User: The target is a bacterial protein, the putative ATP-dependent zinc protease domain-containing protein.

Target sequence: MSASECIGWREWARLPELGIDAIKVKVDTGARTSALHAFEVKTFMQDGREWVRFRIHPLQNNTELECECVCPVLDRRQVSDSGGHREERVVIQADIEMGGRRWPIEITLTDRETMKFRMLLGRTAMKGLHVDPQASFLLGGNQRESL

Starting minibinder: SKKKIKKLVKLLKKELKENPNITAREAIEFMARSADEFLGESKPDGFLYYNIDDFLDNVYDKKADTITAKEFLKLFVKYMKKLKKEYKKFLKSQ

Backbone model:
């Protein structure tokens, strides 16, 4: 029997290339591209390629764990919020791991101070997945606190 | 503020009354969704949201398969009374 291809409205994930071993993601079917809350986002050129350095607090309500990440810039996109305010966001590509599956996704970096979830999972990251809006953690429980 | 605390408790009581066969796991999930929908992330609601989310995750992890939904309600009410006191202190400290 195949593993479930259904996710809850929130899940635990890993982003191994970024050094993130646990991050709670919220499914956002209203967004095309996934978003990650990052701060001190700085781009720079090296060997003719644009890179981004940024920091994140992957655990909610926790500033003790901080990850510093450096990766290539994939793109820059103009993104409008629900109020019509436009901003330019750096886009990266990174693998996400959920429930033993690992696949590449595009992620916009946003510095909005008060995201309840540090990461939102957009539609392009959910190809072949169904969402149960009344369930949580179908692909794995709170792994750091174990069941 | 304290209106939001009372409303969340009322929502859980209503859900249990309308769904008498609900499990504790389902009730905890209902409250996680309700808290996310009802509470914003900005101060002061963020204080309530993060603390409730931590409580719900802990109960989900440690107790969801061993308690009834009615027992969860008792735990939730007790926690929310404690949180109300902490919230008042938070508001005064700014």
């Amino acid at each position: 029997m195949s593993a479930s291809e259904c996710i809850g409205w929130r899940e635990w994930a890993r982003l191994p290339e970024l050094g993130i071993d646990a991050i709670k993601v919220k499914v956002d079917t209203g967004a095309r591209t996934s978003a990650l809350h990052a701060f001190e986002v700085k781009t720079f050129m090296q060997d003719g390629r644009e890179w981004v350095r940024f920091r994140i607090h992957p655990l909610q309500n926790n500033t003790e764990l901080e990850c510093e990440c450096v990766c290539p810039v994939l793109d820059r996109r103009q993104v409008s919020d629900s109020g019509g305010h436009r901003e330019e966001r750096v886009v990266i590509q990174a693998d996400i791991e959920m429930g033993g599956r690992r696949w590449p996704i595009e992620i916009t970096l946003t510095d909005r101070e008060t995201m309840k979830f540090r990461m939102l999972l957009g539609r392009t990251a959910m190809k072949g997945l169904h969402v149960d809006p009344q369930a949580s953690f179908l692909l794995g429980g709170n792994q750091r606190e174990s069941l | 503020s304290k209106k939001k605390i009372k409303k969340l408790v009322k929502l859980l009581k209503k859900e249990l009354k309308e769904n008498p066969n609900i499990t504790a796991r389902e009730a905890i999930e209902f409250m996680a969704r309700s808290a996310d929908e009802f509470l914003g992330e900005s101060k002061p609601d963020g204080f309530l949201y993060y603390n409730i989310d931590d409580f719900l995750d802990n109960v989900y992890d440690k107790k969801a398969d061993t308690i009834t939904a009615k027992e969860f309600l008792k735990l939730f009410v007790k926690y929310m009374k404690k949180l109300k006191k902490e919230y008042k202190k938070f508001l005064k400290s700014q």

All structures and binding effects discussed here are computed predictions rather than measurements.

In the first round, are the binder mutations Y49->R, D57->P and D61->M likely to reinforce the interaction?

Expert: No, they likely undermine it. All three lie in helix 3, where Y49 rests against target K116, D57 forms salt bridges with target R10 and K24, and D61 sits near the like-charged target E145. The variant cannot be placed reliably. Proline removes a paired charge and may distort the helix, though no single mutation can be blamed.

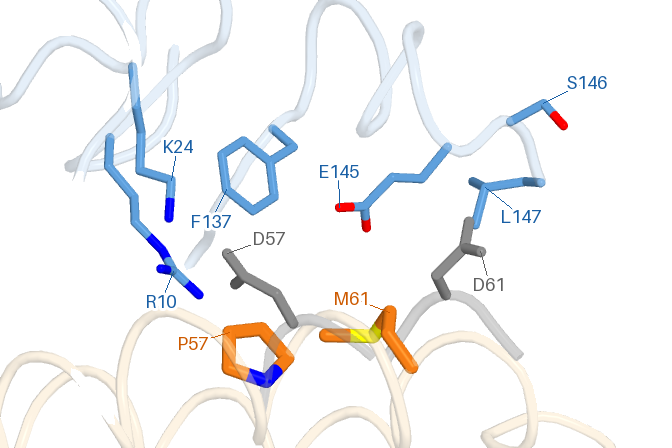
D57->P and D61->M are overlaid on the earlier pose near target R10, K24 and E145, with old side chains gray, new ones orange and target residues blue. Each close-up shows one of several predicted models, with close polar atoms joined by dashes; the description keeps to bonds found in a majority of the models.

User: Is E29->A a gain or a loss for binding?

Expert: A predicted loss. E29, in helix 2, hydrogen-bonds to target W9 and S136 and lies against Q134 and A135. The new binding geometry is uncertain, but alanine's methyl group cannot supply those bonds.

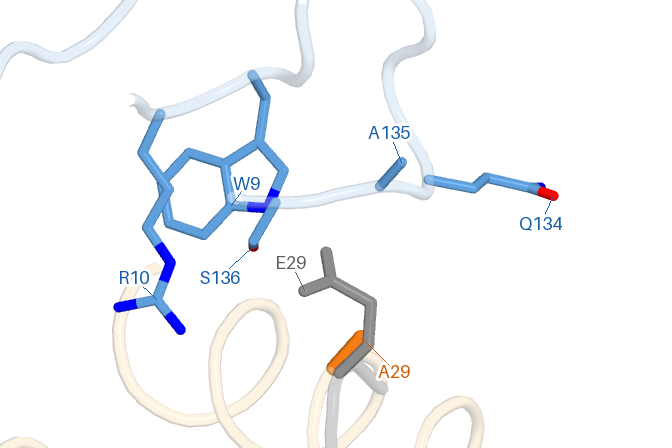
E29->A is overlaid on the earlier pose beside target W9, Q134, A135 and S136.

User: With E29->T, A32->Y and L39->Y, does the design bind less or more avidly than the current lead?

Expert: Less avidly, by prediction. E29 loses its carboxylate, its helix neighbor A32, which only grazes target W9 and R10, becomes bulky, and loop residue L39, whose backbone bonds to target K116, becomes aromatic. With no dependable model of the complex, the cause stays open.

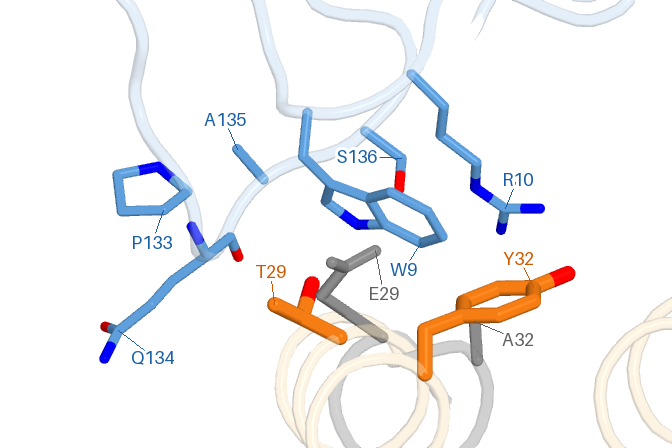
E29->T and A32->Y are superimposed on the earlier pose near target W9, R10 and S136.

User: Claim: E29->F makes a better binder than the current lead. Agree or disagree?

Expert: Disagree; it is predicted to bind worse. Its placement is unresolved, but phenylalanine cannot make glutamate's hydrogen bonds to target W9 and S136. Small and large nonpolar replacements both lose, suggesting that those bonds matter.

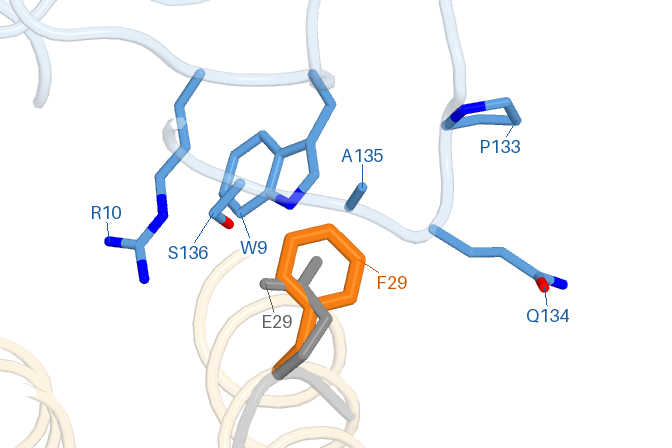
E29->F is overlaid on the earlier pose beside target W9, Q134 and S136.

User: Is D53->W likely to reinforce the interaction?

Expert: No, it likely undermines it. From helix 3, D53 pairs with target R10 and K24 and hydrogen-bonds to Q60. No trustworthy pose emerges for tryptophan, whose large neutral ring probably suits this positive patch poorly.

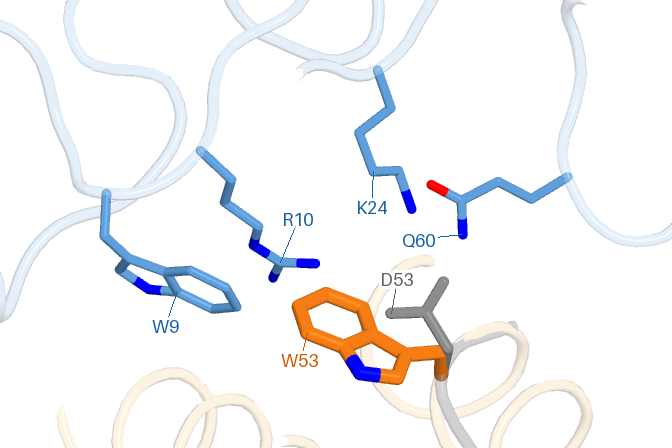
D53->W is superimposed on the earlier pose among target R10, K24 and Q60.

User: Do R33->A, E41->V and S42->T together bring a gain or a loss?

Expert: An expected loss. R33, in helix 2, lies against target W9 and Q134 and bonds to the latter's backbone. In the binder's loop, E41 bonds to the backbone of target M115 and K116, while S42 just brushes target T114. The variant's contacts are uncertain, but alanine and valine side chains cannot hydrogen-bond, so either could contribute.

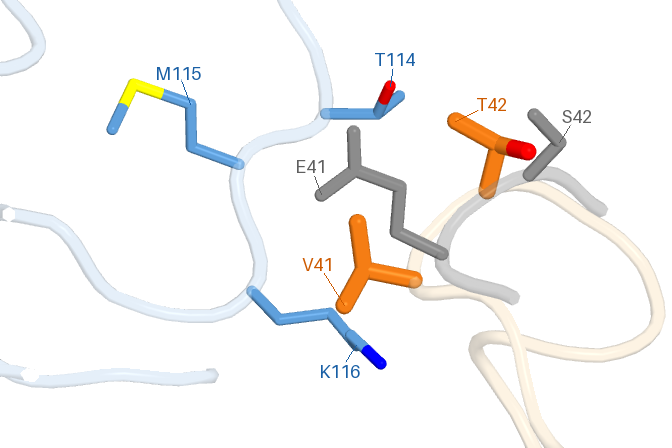
E41->V and S42->T are overlaid on the earlier pose near target T114, M115 and K116.

User: Does the Y49->I variant bind less or more avidly than the current lead?

Expert: Less avidly, as modelled. The ring resting on target K116 gives way to a shorter, branched group with no clear position in the complex. A flat ring may cover lysine's hydrocarbon stem better.

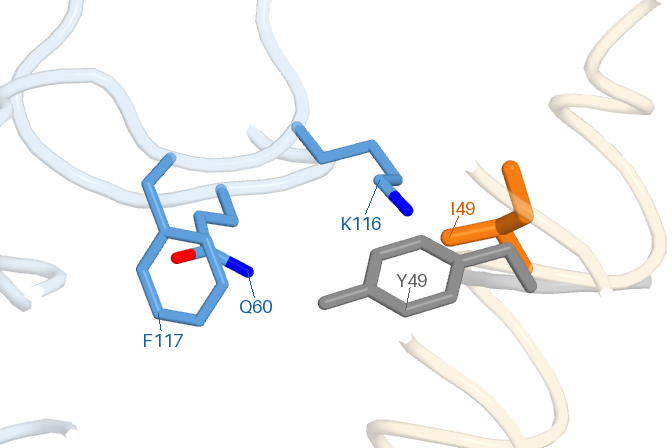
Y49->I is superimposed on the earlier pose beside target Q60, K116 and F117.

User: Claim: Y49->M, Y50->W and Y60->M improve on the current lead. Agree or disagree?

Expert: Disagree; predicted binding is worse. Along helix 3, Y49 and Y50 both touch target K116, Y50 also meets target N61 and bonds to the M115 backbone, and binder Y60 skims target S136 and F137. The variant's pose is unreliable, and the three effects cannot be separated.

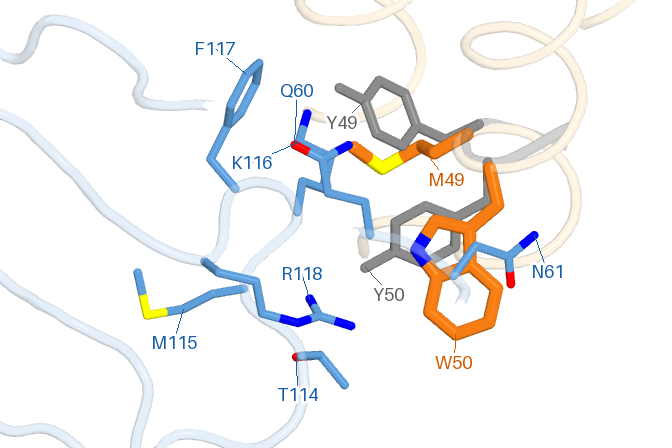
Y50->W and Y49->M are overlaid on the earlier pose near target N61, M115 and K116.

User: Is the interaction likely to be reinforced by R33->T?

Expert: No, likely undermined, so the starting design remains the current lead. The new arrangement is uncertain, but threonine is probably too short to reproduce arginine's contact with target W9 and its bond to the Q134 backbone.

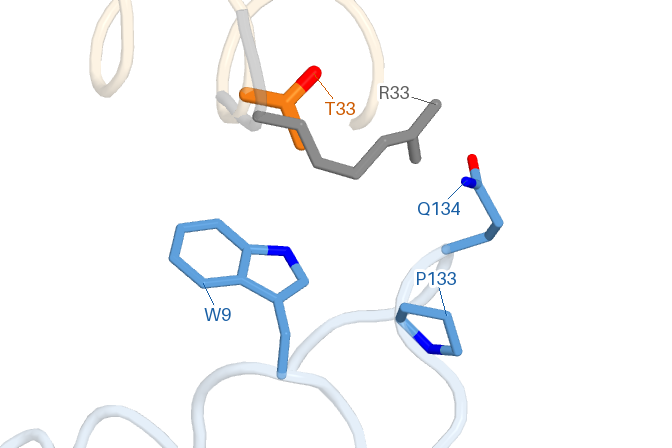
R33->T is shown with target W9, P133 and Q134.

User: Is Y49->F a gain or a loss?

Expert: A large predicted gain, and this variant becomes the current lead. F49 keeps the contact with target K116 and adds one with F117. Only a hydroxyl is removed, which suggests that this spot favors a ring without a polar tip that is costly to bury.

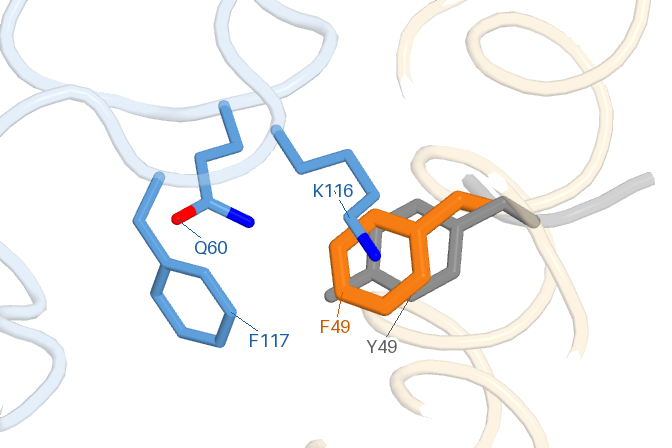
Y49->F is shown with target Q60, K116 and F117.

User: With F49 carried forward, does adding D36->E make binding less or more avid?

Expert: Less avid, by prediction. D36, in helix 2, touches target W9, forms salt bridges with K26 and K116, and bonds to K116 through its own backbone. Glutamate keeps all of this, so the contacts do not explain the loss.

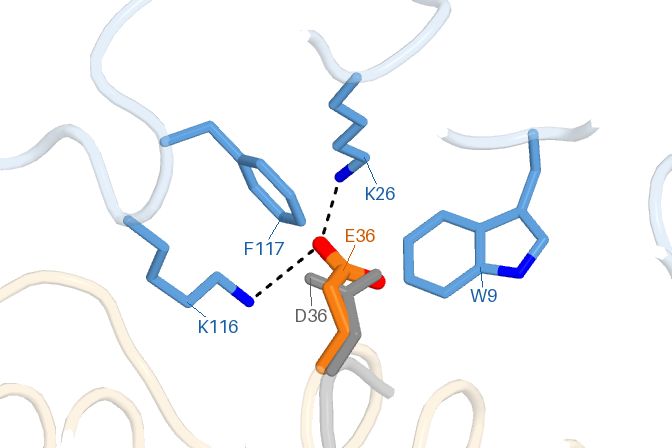
D36->E appears beside target W9, K26 and K116.

User: Claim: the D36->Y variant binds better than the current lead. Agree or disagree?

Expert: Disagree; it is predicted to bind far worse. Tyrosine lies against target W9, K26, K116 and F117 but gives up both salt bridges. Elsewhere, binder F49 loses target F117, and binder Y50 and D61 lose hydrogen bonds to target R118 and N142, respectively. Extra surface contact apparently cannot replace the charge.

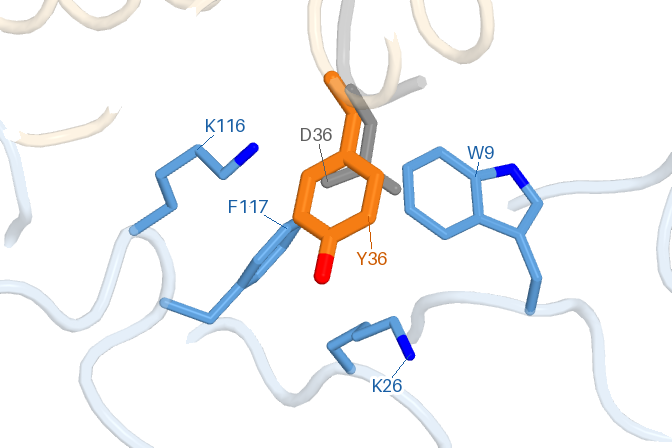
D36->Y appears among target W9, K26, K116 and F117.

User: Is L39->W likely to reinforce the interaction?

Expert: No, it likely undermines it. The loop's backbone bond to target K116 survives, but binder F49 loses target F117 and binder D61 loses its bond to target N142. The larger side chain may shift how the binder sits.

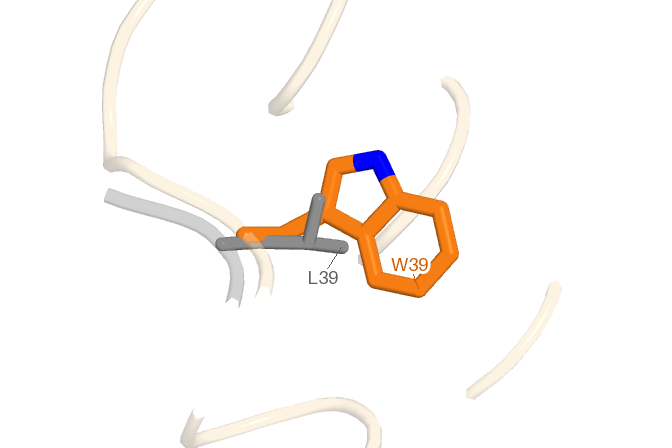
L39->W is shown with no target residue near enough to draw.

User: Are D36->T, E41->D and Y50->F together a gain or a loss?

Expert: A computed loss. T36 lacks the salt bridges to target K26 and K116, and F50 lacks tyrosine's hydrogen bonds to target R118 and the M115 backbone. Binder D41 still bonds to the target K116 backbone and adds a bond to T114. The missing polar contacts are plausible causes, though none is isolated.

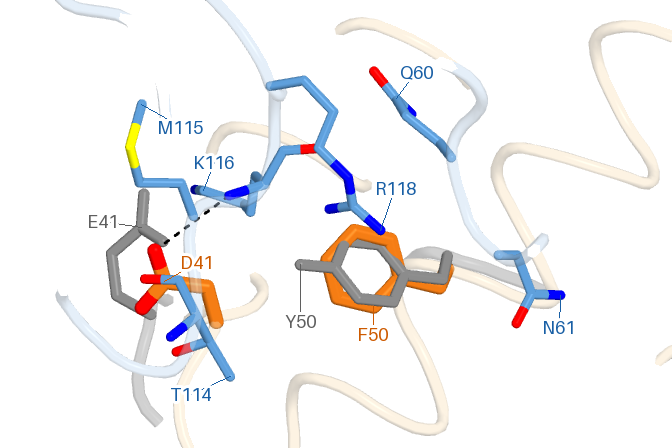
Y50->F and E41->D are shown with target T114, M115, K116 and R118.

User: Does the L39->Q variant bind less or more avidly than the current lead?

Expert: Far less avidly, as modelled, and it has no reliable pose. L39 bonds to target K116 only through its backbone, so the contacts offer little explanation. Leucine's size and nonpolar character may help shape the binder's loop.

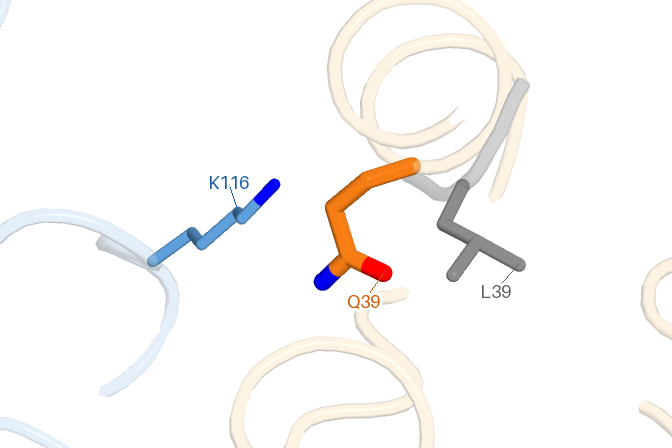
L39->Q appears beside target K116.

User: Claim: D36->Q improves on the current lead. Agree or disagree?

Expert: Disagree; expected binding is far worse. The complex is poorly defined, but a neutral amide cannot form aspartate's salt bridges with target K26 and K116. Since glutamate also loses, both charge and length seem to matter.

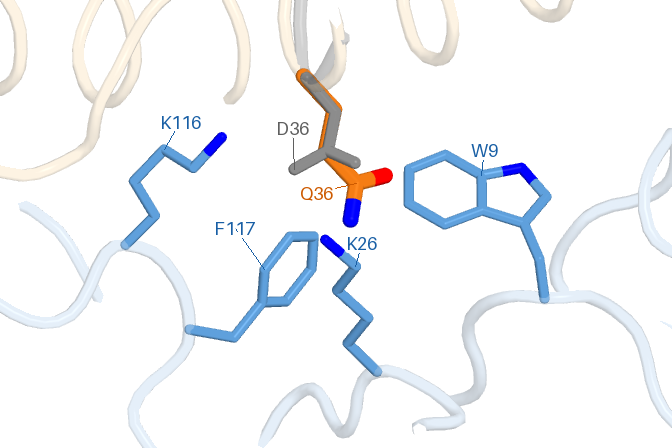
D36->Q is overlaid on the earlier pose near target W9, K26 and K116.

User: Are E41->D, Y50->V and N51->Q likely to reinforce the interaction?

Expert: Yes, likely reinforced, and all three join the current lead. D41 trades a bond to the target K116 backbone for one to T114. In helix 3, Q51 hydrogen-bonds to target N61, which asparagine hardly reaches. V50 stays against target Q60, N61 and M115 but loses tyrosine's hydrogen bonds, and binder D61 loses contact with target N142. The new bonds may outweigh these losses, but the credit belongs to the set.

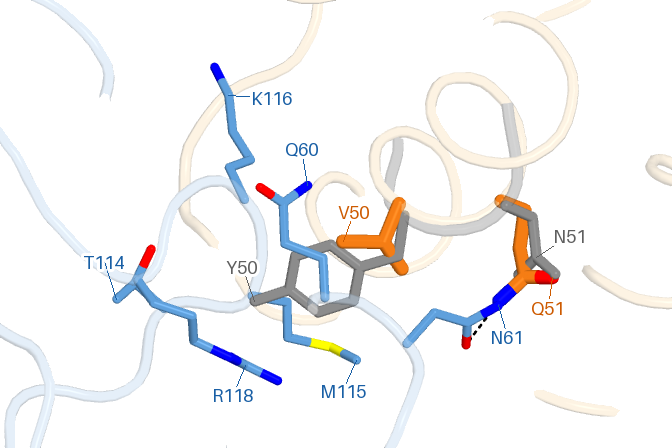
Y50->V and N51->Q are shown with target Q60, N61, M115 and R118.

User: Is adding G46->L, V50->Y and D61->F a gain or a loss?

Expert: A predicted gain, so these helix 3 mutations are kept. L46 rests on target T114 and K116, where glycine offers almost no contact. Y50 regains its bonds to target R118 and the M115 backbone. F61 gives up aspartate's salt bridge with target R144 to lie against F137, G140 and G141, and binder D57 and Y60 now also meet target F137. Broader nonpolar contact may help, though each mutation's share is unknown.

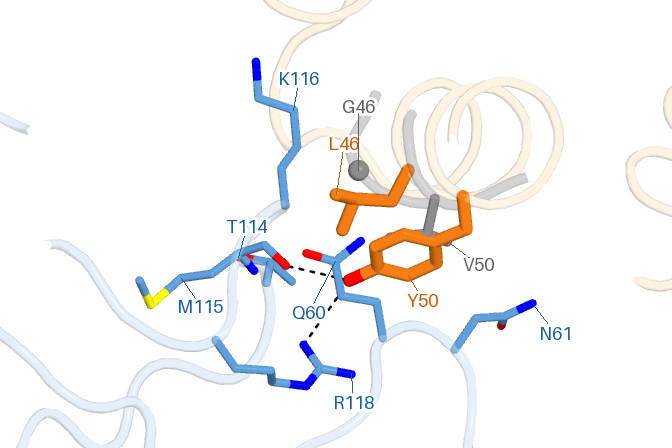
V50->Y and G46->L are shown with target T114, M115, K116 and R118.

User: Which design is best overall?

Expert: That last variant, predicted to bind far better than the start. Its net mutations are E41->D, G46->L, Y49->F, N51->Q and D61->F, and its interface is modelled with confidence.

Final sequence: SKKKIKKLVKLLKKELKENPNITAREAIEFMARSADEFLGDSKPDLFLFYQIDDFLDNVYFKKADTITAKEFLKLFVKYMKKLKKEYKKFLKSQ

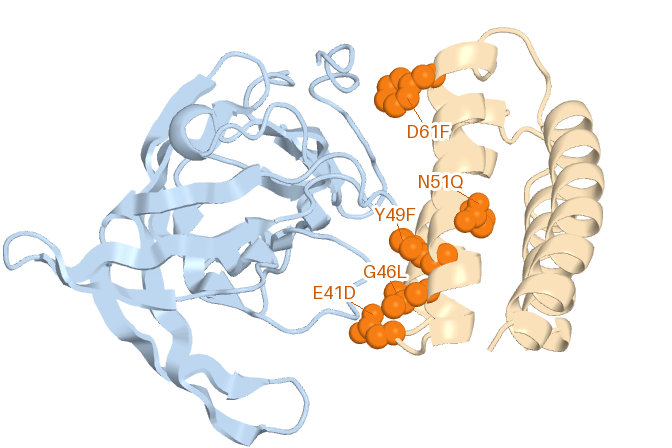
The whole complex shows the target in pale blue and the binder in pale orange, with side chains that differ from the start as orange spheres.

User: What does this target want from a binder?

Expert: The predictions favor aspartates facing its positive residues: D36 for target K26 and K116, and D53 and D57 for target R10 and K24. They also favor long polar side chains, E29 and R33, beside target W9 and the Q134 to S136 loop.

Around these, the clearest preference is phenylalanine at binder position 49, against target K116 and F117. Nonpolar L46 and F61 and hydrogen-bonding Y50 are supported only in combinations, as are D41 and Q51, which are not among the final binder's main contacts.

The predictions argue against neutralizing or lengthening D36, putting a bulky neutral ring at 53, making E29 nonpolar, shortening R33, swapping the ring at 49 for isoleucine, or replacing L39 with a bulkier or polar residue.